Interviewer: The target is a MADF domain-containing protein from Coccinellidae, possibly a single domain of it: MELNGKQVLVLIDLYQERRLLWDSSDSQHKLKNQRHDSLTEIAVSFEVDKNEIERKWKNFTSHFWREKKKEAETKRTWSGADEPYVSKWFAYQPINFLGDKNKPSKTQDSTKRK

The starting nanobody, numbered sequentially, is: QVQLQESGGGLVQAGGSLRLSCKASGITVSTYLMTWYRQAPGKERELVALIDDDGDIDTVDSVKGRFTISRDNVQNTVYLEMNNLKPEDTAVYYCNARDLRTYPKYWGQGTQVTVSS

The two are predicted to dock like this:
Amino acid sequence: MELNGKQVLVLIDLYQERRLLWDSSDSQHKLKNQRHDSLTEIAVSFEVDKNEIERKWKNFTSHFWREKKKEAETKRTWSGADEPYVSKWFAYQPINFLGDKNKPSKTQDSTKRK
Amino acid sequence: QVQLQESGGGLVQAGGSLRLSCKASGITVSTYLMTWYRQAPGKERELVALIDDDGDIDTVDSVKGRFTISRDNVQNTVYLEMNNLKPEDTAVYYCNARDLRTYPKYWGQGTQVTVSS
Repeated sequence: MELNGKQVLVLIDLYQERRLLWDSSDSQHKLKNQRHDSLTEIAVSFEVDKNEIERKWKNFTSHFWREKKKEAETKRTWSGADEPYVSKWFAYQPINFLGDKNKPSKTQDSTKRK
Repeated sequence: QVQLQESGGGLVQAGGSLRLSCKASGITVSTYLMTWYRQAPGKERELVALIDDDGDIDTVDSVKGRFTISRDNVQNTVYLEMNNLKPEDTAVYYCNARDLRTYPKYWGQGTQVTVSS
């Protein structure tokens, strides 16, 4: 199934809500049954096979990391001229939670130290 | 300051109808991607319906023909008309707004819908 740009944004939001699918520190991240159920919930929302949703997500995450690498590489080679790489991919900012080290669950983990 | 306020939830018998409202302030709903989500107990949020800035509508098949999303640009409000309600429609319903140009997103607080058999 082909997804338009707004459906891609909704797919990204649905994944973001399901932390176990993308956050390796989530206690359910490696639980096959829980991952299957979460992916099935997303697939039902789009009326597509779970495997198609997984394929699209894999493509989006690969695209994100390529863009992130380009951004990081220009920062390292930047010699004071201000021309860093800025992604023009419409999903780059929406999917940026994949690269965010200061995640909401990290904040919750900080409160556990009490 | 952006705020989304859902209302119109409640208890209804199976086969009944409800109309949810999402009144927005700090944004103009006609220029945003407006989406209804729902979250049943013990589950994550799932898509129900959306309407974009062009007025294009998408509705998930499990509620298609029963639920209709619409918006009123004068009232700056998005609606979800729910007909032929079923117990599996029981959930907290959330309104979401996403700016299609700069991509920030905002959530409402949710409104409870309970469908008794």

All structures and binding effects here are computed, and none has been checked by experiment.

The first mutant is L33P+T35D, in the binder's CDR1. What do those residues touch?

Designer: L33 grazes the target's K6 and V10, while T35 has no steady contact. The mutant comes out behind in the prediction, with no reliable placement on the target. Proline may strain the backbone, or aspartate may be poorly accommodated.

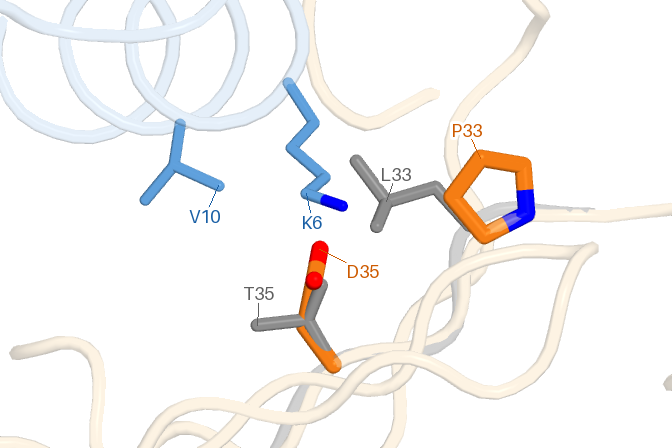
L33P+T35D near the target's K6 and V10, with old side chains gray, new ones orange and target residues blue. Only one of the repeated predictions is pictured each time, with dashes for its possible hydrogen bonds; a bond that most other predictions lack is treated as absent in the text.

Interviewer: What about L100D+Y103I, in CDR3?

Designer: L100 brushes the target's L9, and Y103 rests against its L9, F90 and P94. Predicted affinity is lower, and the docking becomes uncertain. That greasy patch probably suits a broad ring better than a smaller isoleucine with a charge nearby.

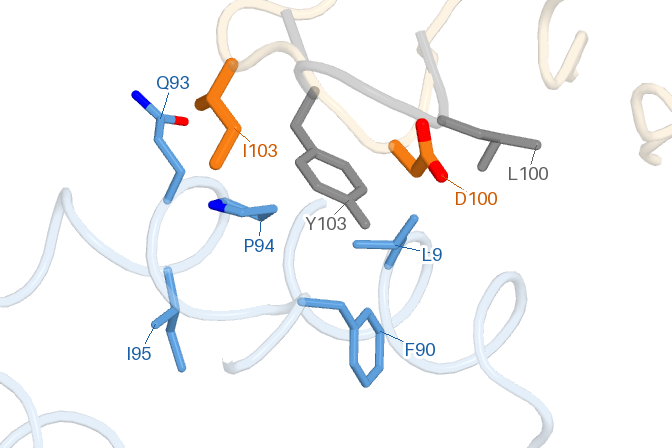
L100D+Y103I with the target's L9, F90, Q93, P94 and I95.

Interviewer: And D52E+K105R?

Designer: D52, in CDR2, forms a salt bridge with the target's K6. K105, in CDR3, forms one with the target's D13 and hydrogen-bonds to its Q16. The modelled interaction gets weaker, without a dependable pose. Both charges are preserved, so reach or shape may matter.

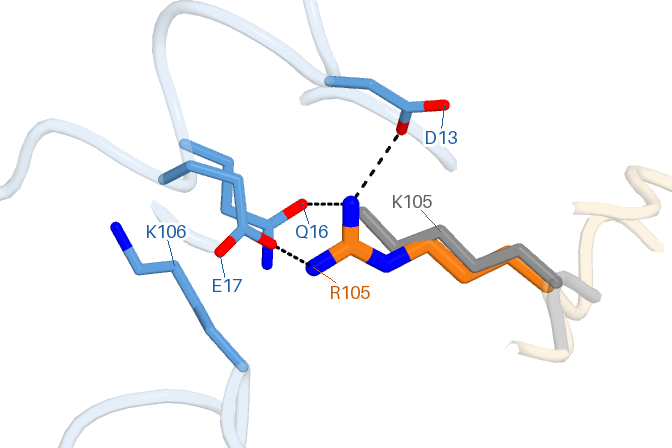
K105R with the target's D13, Q16, E17 and K106.

Interviewer: How does L33K+T35S fare?

Designer: It replaces the leucine grazing the target's K6 and V10, plus a threonine without steady contacts. It falls behind the current lead, still the starting design, and the prediction cannot place it firmly. The new lysine might repel the target's K6.

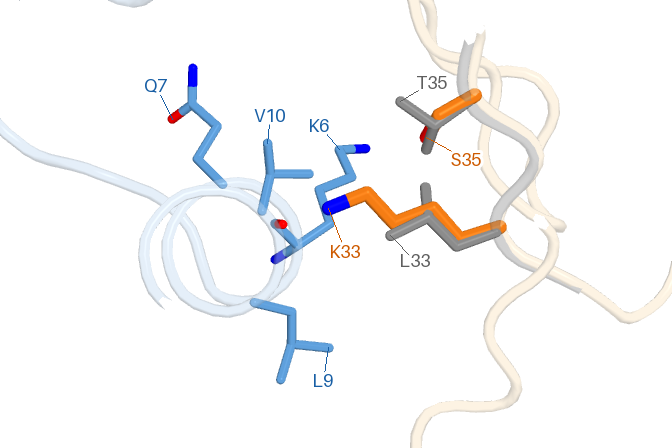
L33K+T35S with the target's K6, Q7, L9 and V10.

Interviewer: Then L33E+D52A?

Designer: L33 lightly touches the target's K6 and V10, and D52 pairs with that lysine. Predicted affinity drops, and no clear binding mode emerges. Alanine cannot make the salt bridge, and the glutamate apparently fails to compensate.

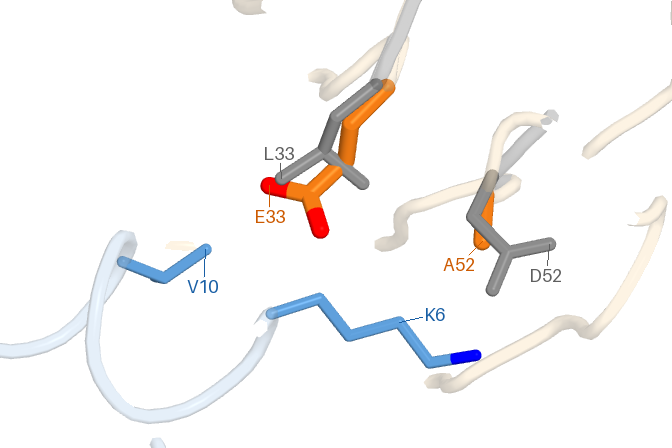
L33E+D52A with the target's K6 and V10.

Interviewer: What happens with L50P+K105R?

Designer: L50, in CDR2, skims the target's V10, while K105 engages its D13 and Q16. The modelled interaction weakens and the pose is unreliable. Proline could disturb the strand, though arginine at 105 is also shared with an earlier setback.

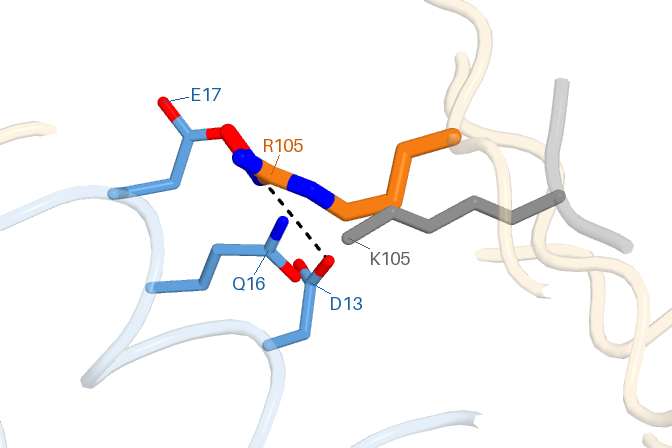
K105R with the target's D13, Q16 and E17.

Interviewer: And L33F+D56E?

Designer: L33 sits at the edge of the target's K6 and V10, and D56, in CDR2, has no lasting contact. This one comes out behind in the prediction, with its position unresolved. Phenylalanine keeps the hydrophobic character but may be too bulky.

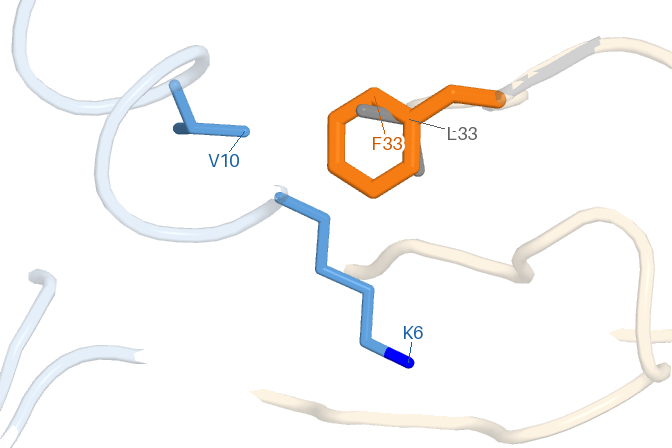
L33F with the target's K6 and V10.

Interviewer: What does R98Y+L100Y do in CDR3?

Designer: R98 lies against the target's L9 and forms a salt bridge with its D13, while L100 only brushes that leucine. Predicted affinity is lower, with no convincing pose. Tyrosine offers a hydrophobic surface but no positive charge, so losing the bridge is a plausible cause.

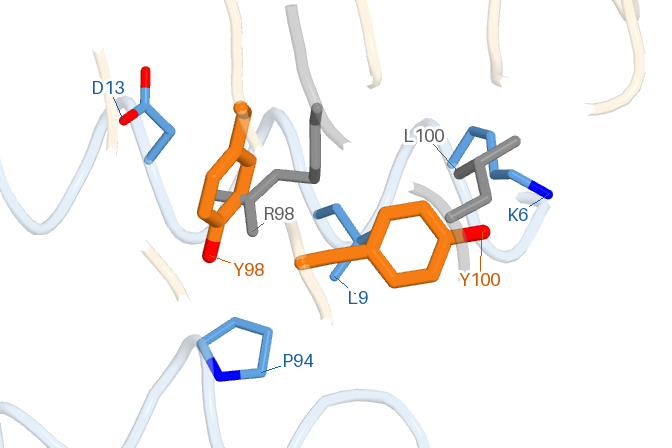
R98Y+L100Y with the target's K6, L9, D13 and P94.

Interviewer: How about T28I+D56E?

Designer: Neither T28, in CDR1, nor D56 holds a steady contact. Predicted affinity is about unchanged, so the current lead stays. The new residues make no steady contacts either. Since D56E seems tolerated, L33F is the likelier problem in their earlier pairing.

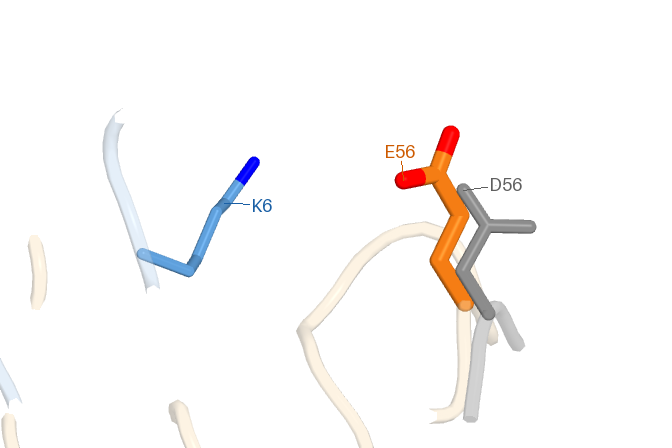
D56E with the target's K6.

Interviewer: And L50I+K105Y?

Designer: L50 skims the target's V10, and K105 bonds with its D13 and Q16. The modelled interaction gets weaker, and the docking is unsettled. Tyrosine gives up a salt bridge, although isoleucine's branching near the backbone could also matter.

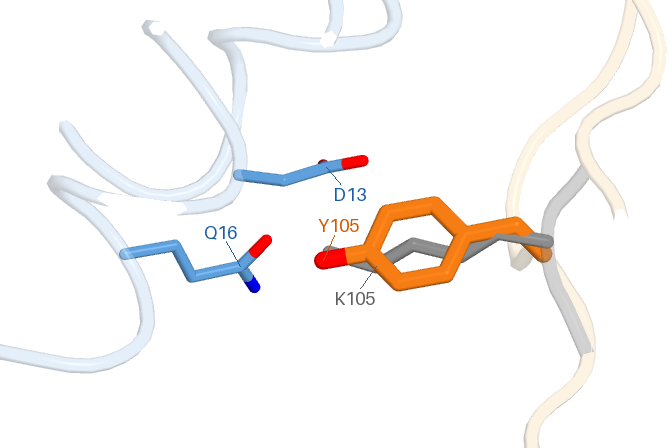
K105Y with the target's D13 and Q16.

Interviewer: What about L33G+K105L?

Designer: These replace the light contact with the target's K6 and V10 and the polar links to its D13 and Q16. In the prediction, the mutant comes out behind and lacks a trustworthy pose. Glycine has no side chain and leucine cannot make those links, so either could contribute.

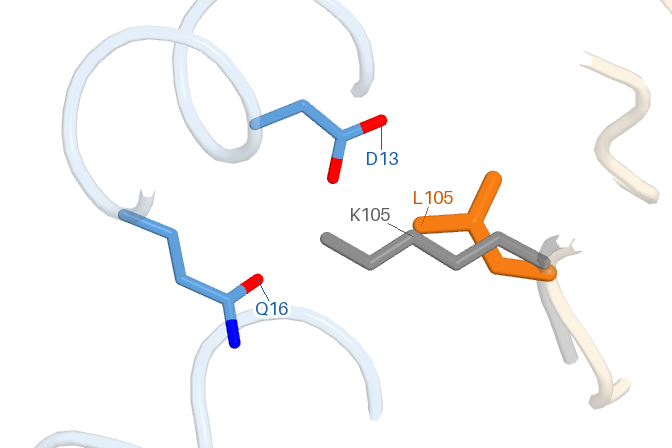
K105L with the target's D13 and Q16.

Interviewer: Then D52E+R98L?

Designer: D52 pairs with the target's K6, while R98 pairs with its D13 and leans on its L9. Predicted affinity falls, and placement is doubtful. Leucine removes one salt bridge, and the longer glutamate may misalign the other.

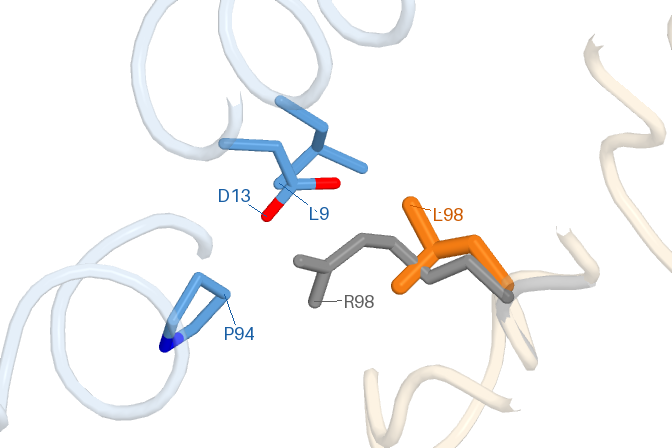
R98L with the target's L9, D13 and P94.

Interviewer: How does L50W+D53N fare in CDR2?

Designer: L50 just reaches the target's V10, and D53 has no steady partner. The mutant comes out far ahead in the prediction and becomes the current lead. N53 hydrogen-bonds to the target's K6, W50 grazes its Q7 and V10, and the binder's framework L47 now meets the target's S45. The hydrogen bond may help, as may a subtle shift in seating, but the mutations' contributions cannot be separated.

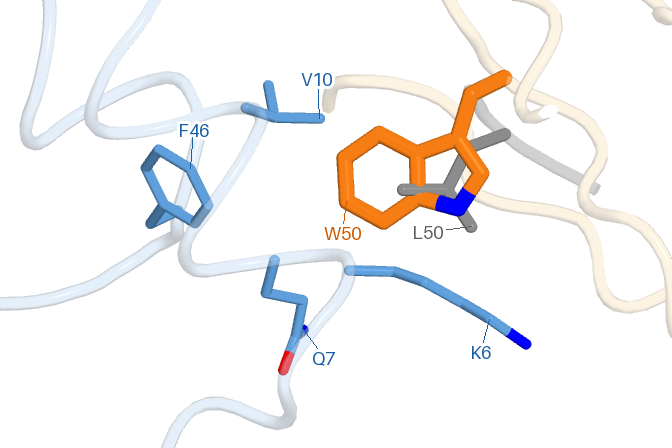
L50W with the target's K6, Q7, V10 and F46.

Interviewer: On that background, what about R98F+Y106F?

Designer: R98 lies against the target's L9 and P94 and pairs with its D13. Y106, also in CDR3, has no steady contact. The modelled interaction gets much weaker, with no secure pose. As with tyrosine and leucine at 98, the missing charge is a likely reason.

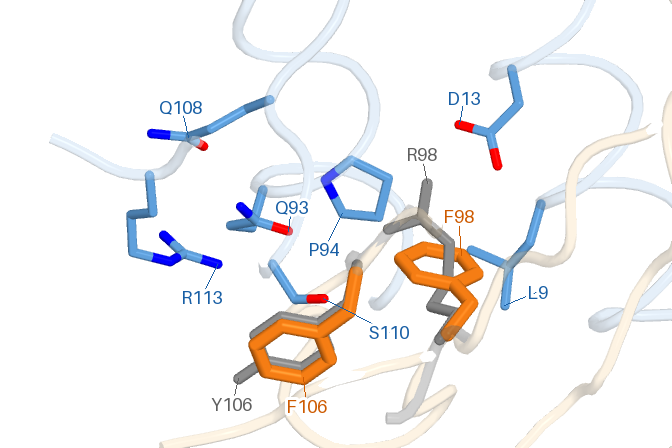
R98F+Y106F with the target's L9, D13, Q93, P94, Q108, S110 and R113.

Interviewer: And W50S+D52Q?

Designer: W50 grazes the target's Q7 and V10, and D52 bridges to its K6. Predicted affinity is far lower, and the binder has no clear placement. Serine sheds hydrophobic surface and glutamine loses the charge, both plausible costs.

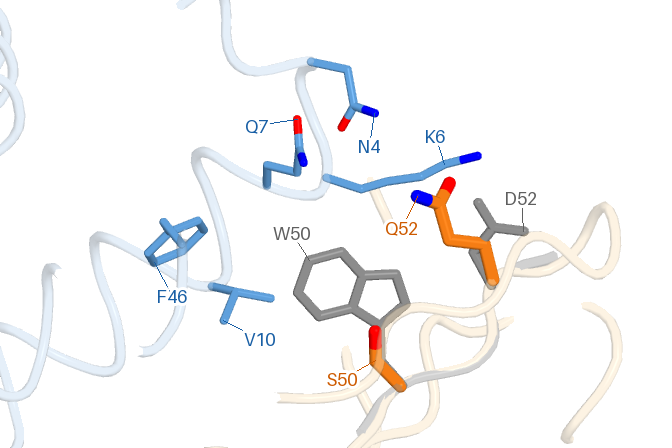
W50S+D52Q with the target's N4, K6, Q7, V10 and F46.

Interviewer: What about W50N+K105N?

Designer: W50 brushes the target's Q7 and V10, while K105 holds its D13 and Q16. This mutant lands far behind in the prediction, without a reliable docking. Asparagine may be too polar beside the valine, and too short and uncharged to replace the lysine.

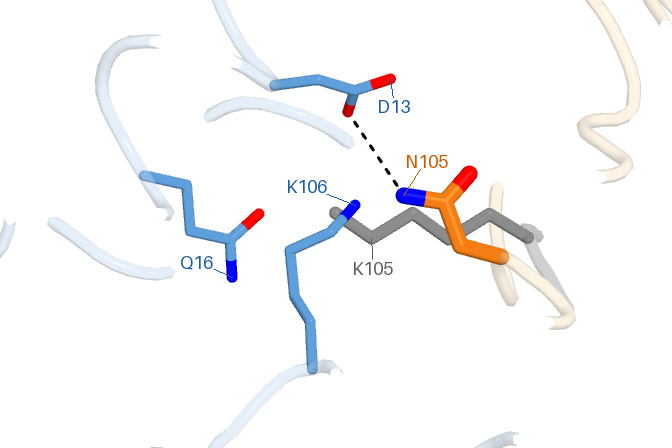
K105N with the target's D13, Q16 and K106.

Interviewer: How does Y32A+D58F do?

Designer: Y32, in CDR1, has no steady contact, and D58, in CDR2, now only skims the target's Q7. Predicted affinity is higher, making this the current lead. A32 makes no steady contact, and F58 lightly touches the target's Q7 and S45. The binder's L33 settles against the target's K6 and L9, and W50 against that lysine, which L100 stops pressing on. The gain may reflect this repacking, with neither mutation isolated.

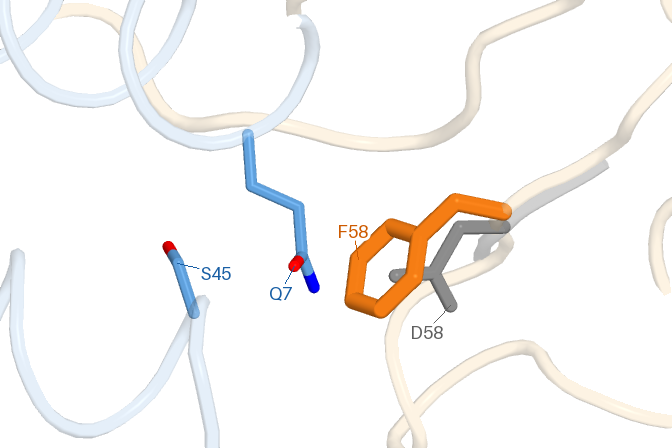
D58F with the target's Q7 and S45.

Interviewer: And W50L+Y106W?

Designer: W50 now rests against the target's K6 and Q7, while Y106 grazes its Q108 and S110. The modelled interaction gets stronger, and both mutations are kept. L50 sits against the target's V10, W106 against its R113, and F58 gains contact with its F46. Tryptophan's broad ring can suit arginine's flat, charged end, and leucine may leave F58 more room, though neither explanation is tested alone.

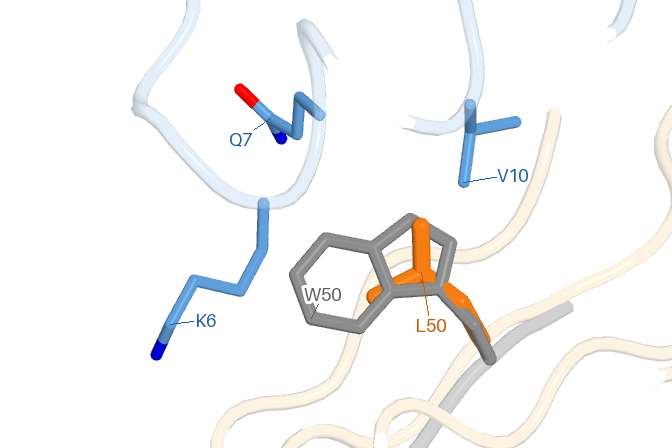
W50L with the target's K6, Q7 and V10.

Interviewer: Which design is best overall?

Designer: That one, which carries Y32A+D53N+D58F+Y106W, with position 50 back to leucine. It has a confidently modelled interface and comes out far ahead of the start in the prediction.

Its sequence is: QVQLQESGGGLVQAGGSLRLSCKASGITVSTALMTWYRQAPGKERELVALIDNDGDIFTVDSVKGRFTISRDNVQNTVYLEMNNLKPEDTAVYYCNARDLRTYPKWWGQGTQVTVSS

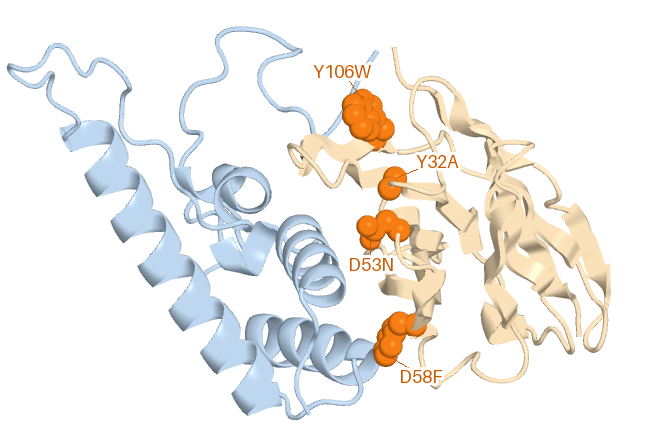
The final complex, with the target pale blue, the binder pale orange and side chains that differ from the start as orange spheres.

Interviewer: What does this target want from a binder?

Designer: The predictions favor charge matching along the target's helix from K6 to E17. Its K6 takes the binder's D52, N53 and D54, its D13 takes R98 and K105, and its E17 takes framework R45. Nearby, the binder's K64 pairs with the target's E47.

They also favor covering the target's hydrophobic surfaces. The binder's L33 and Y103 cover the target's L9, with Y103 extending to F90 and P94. Binder residues Y37, L47 and L50 cover the target's V10 and L14. Aromatic rings at binder positions 58 and 106 meet the target's F46 and R113. Position 50 appears to suit leucine or tryptophan, depending on its neighbors.

Every mutation was tried in a pair, so the cautions are tentative. The predictions argue against small polar residues or proline at binder position 50, and against replacing L33, D52, R98, Y103 or K105, even with a similar side chain.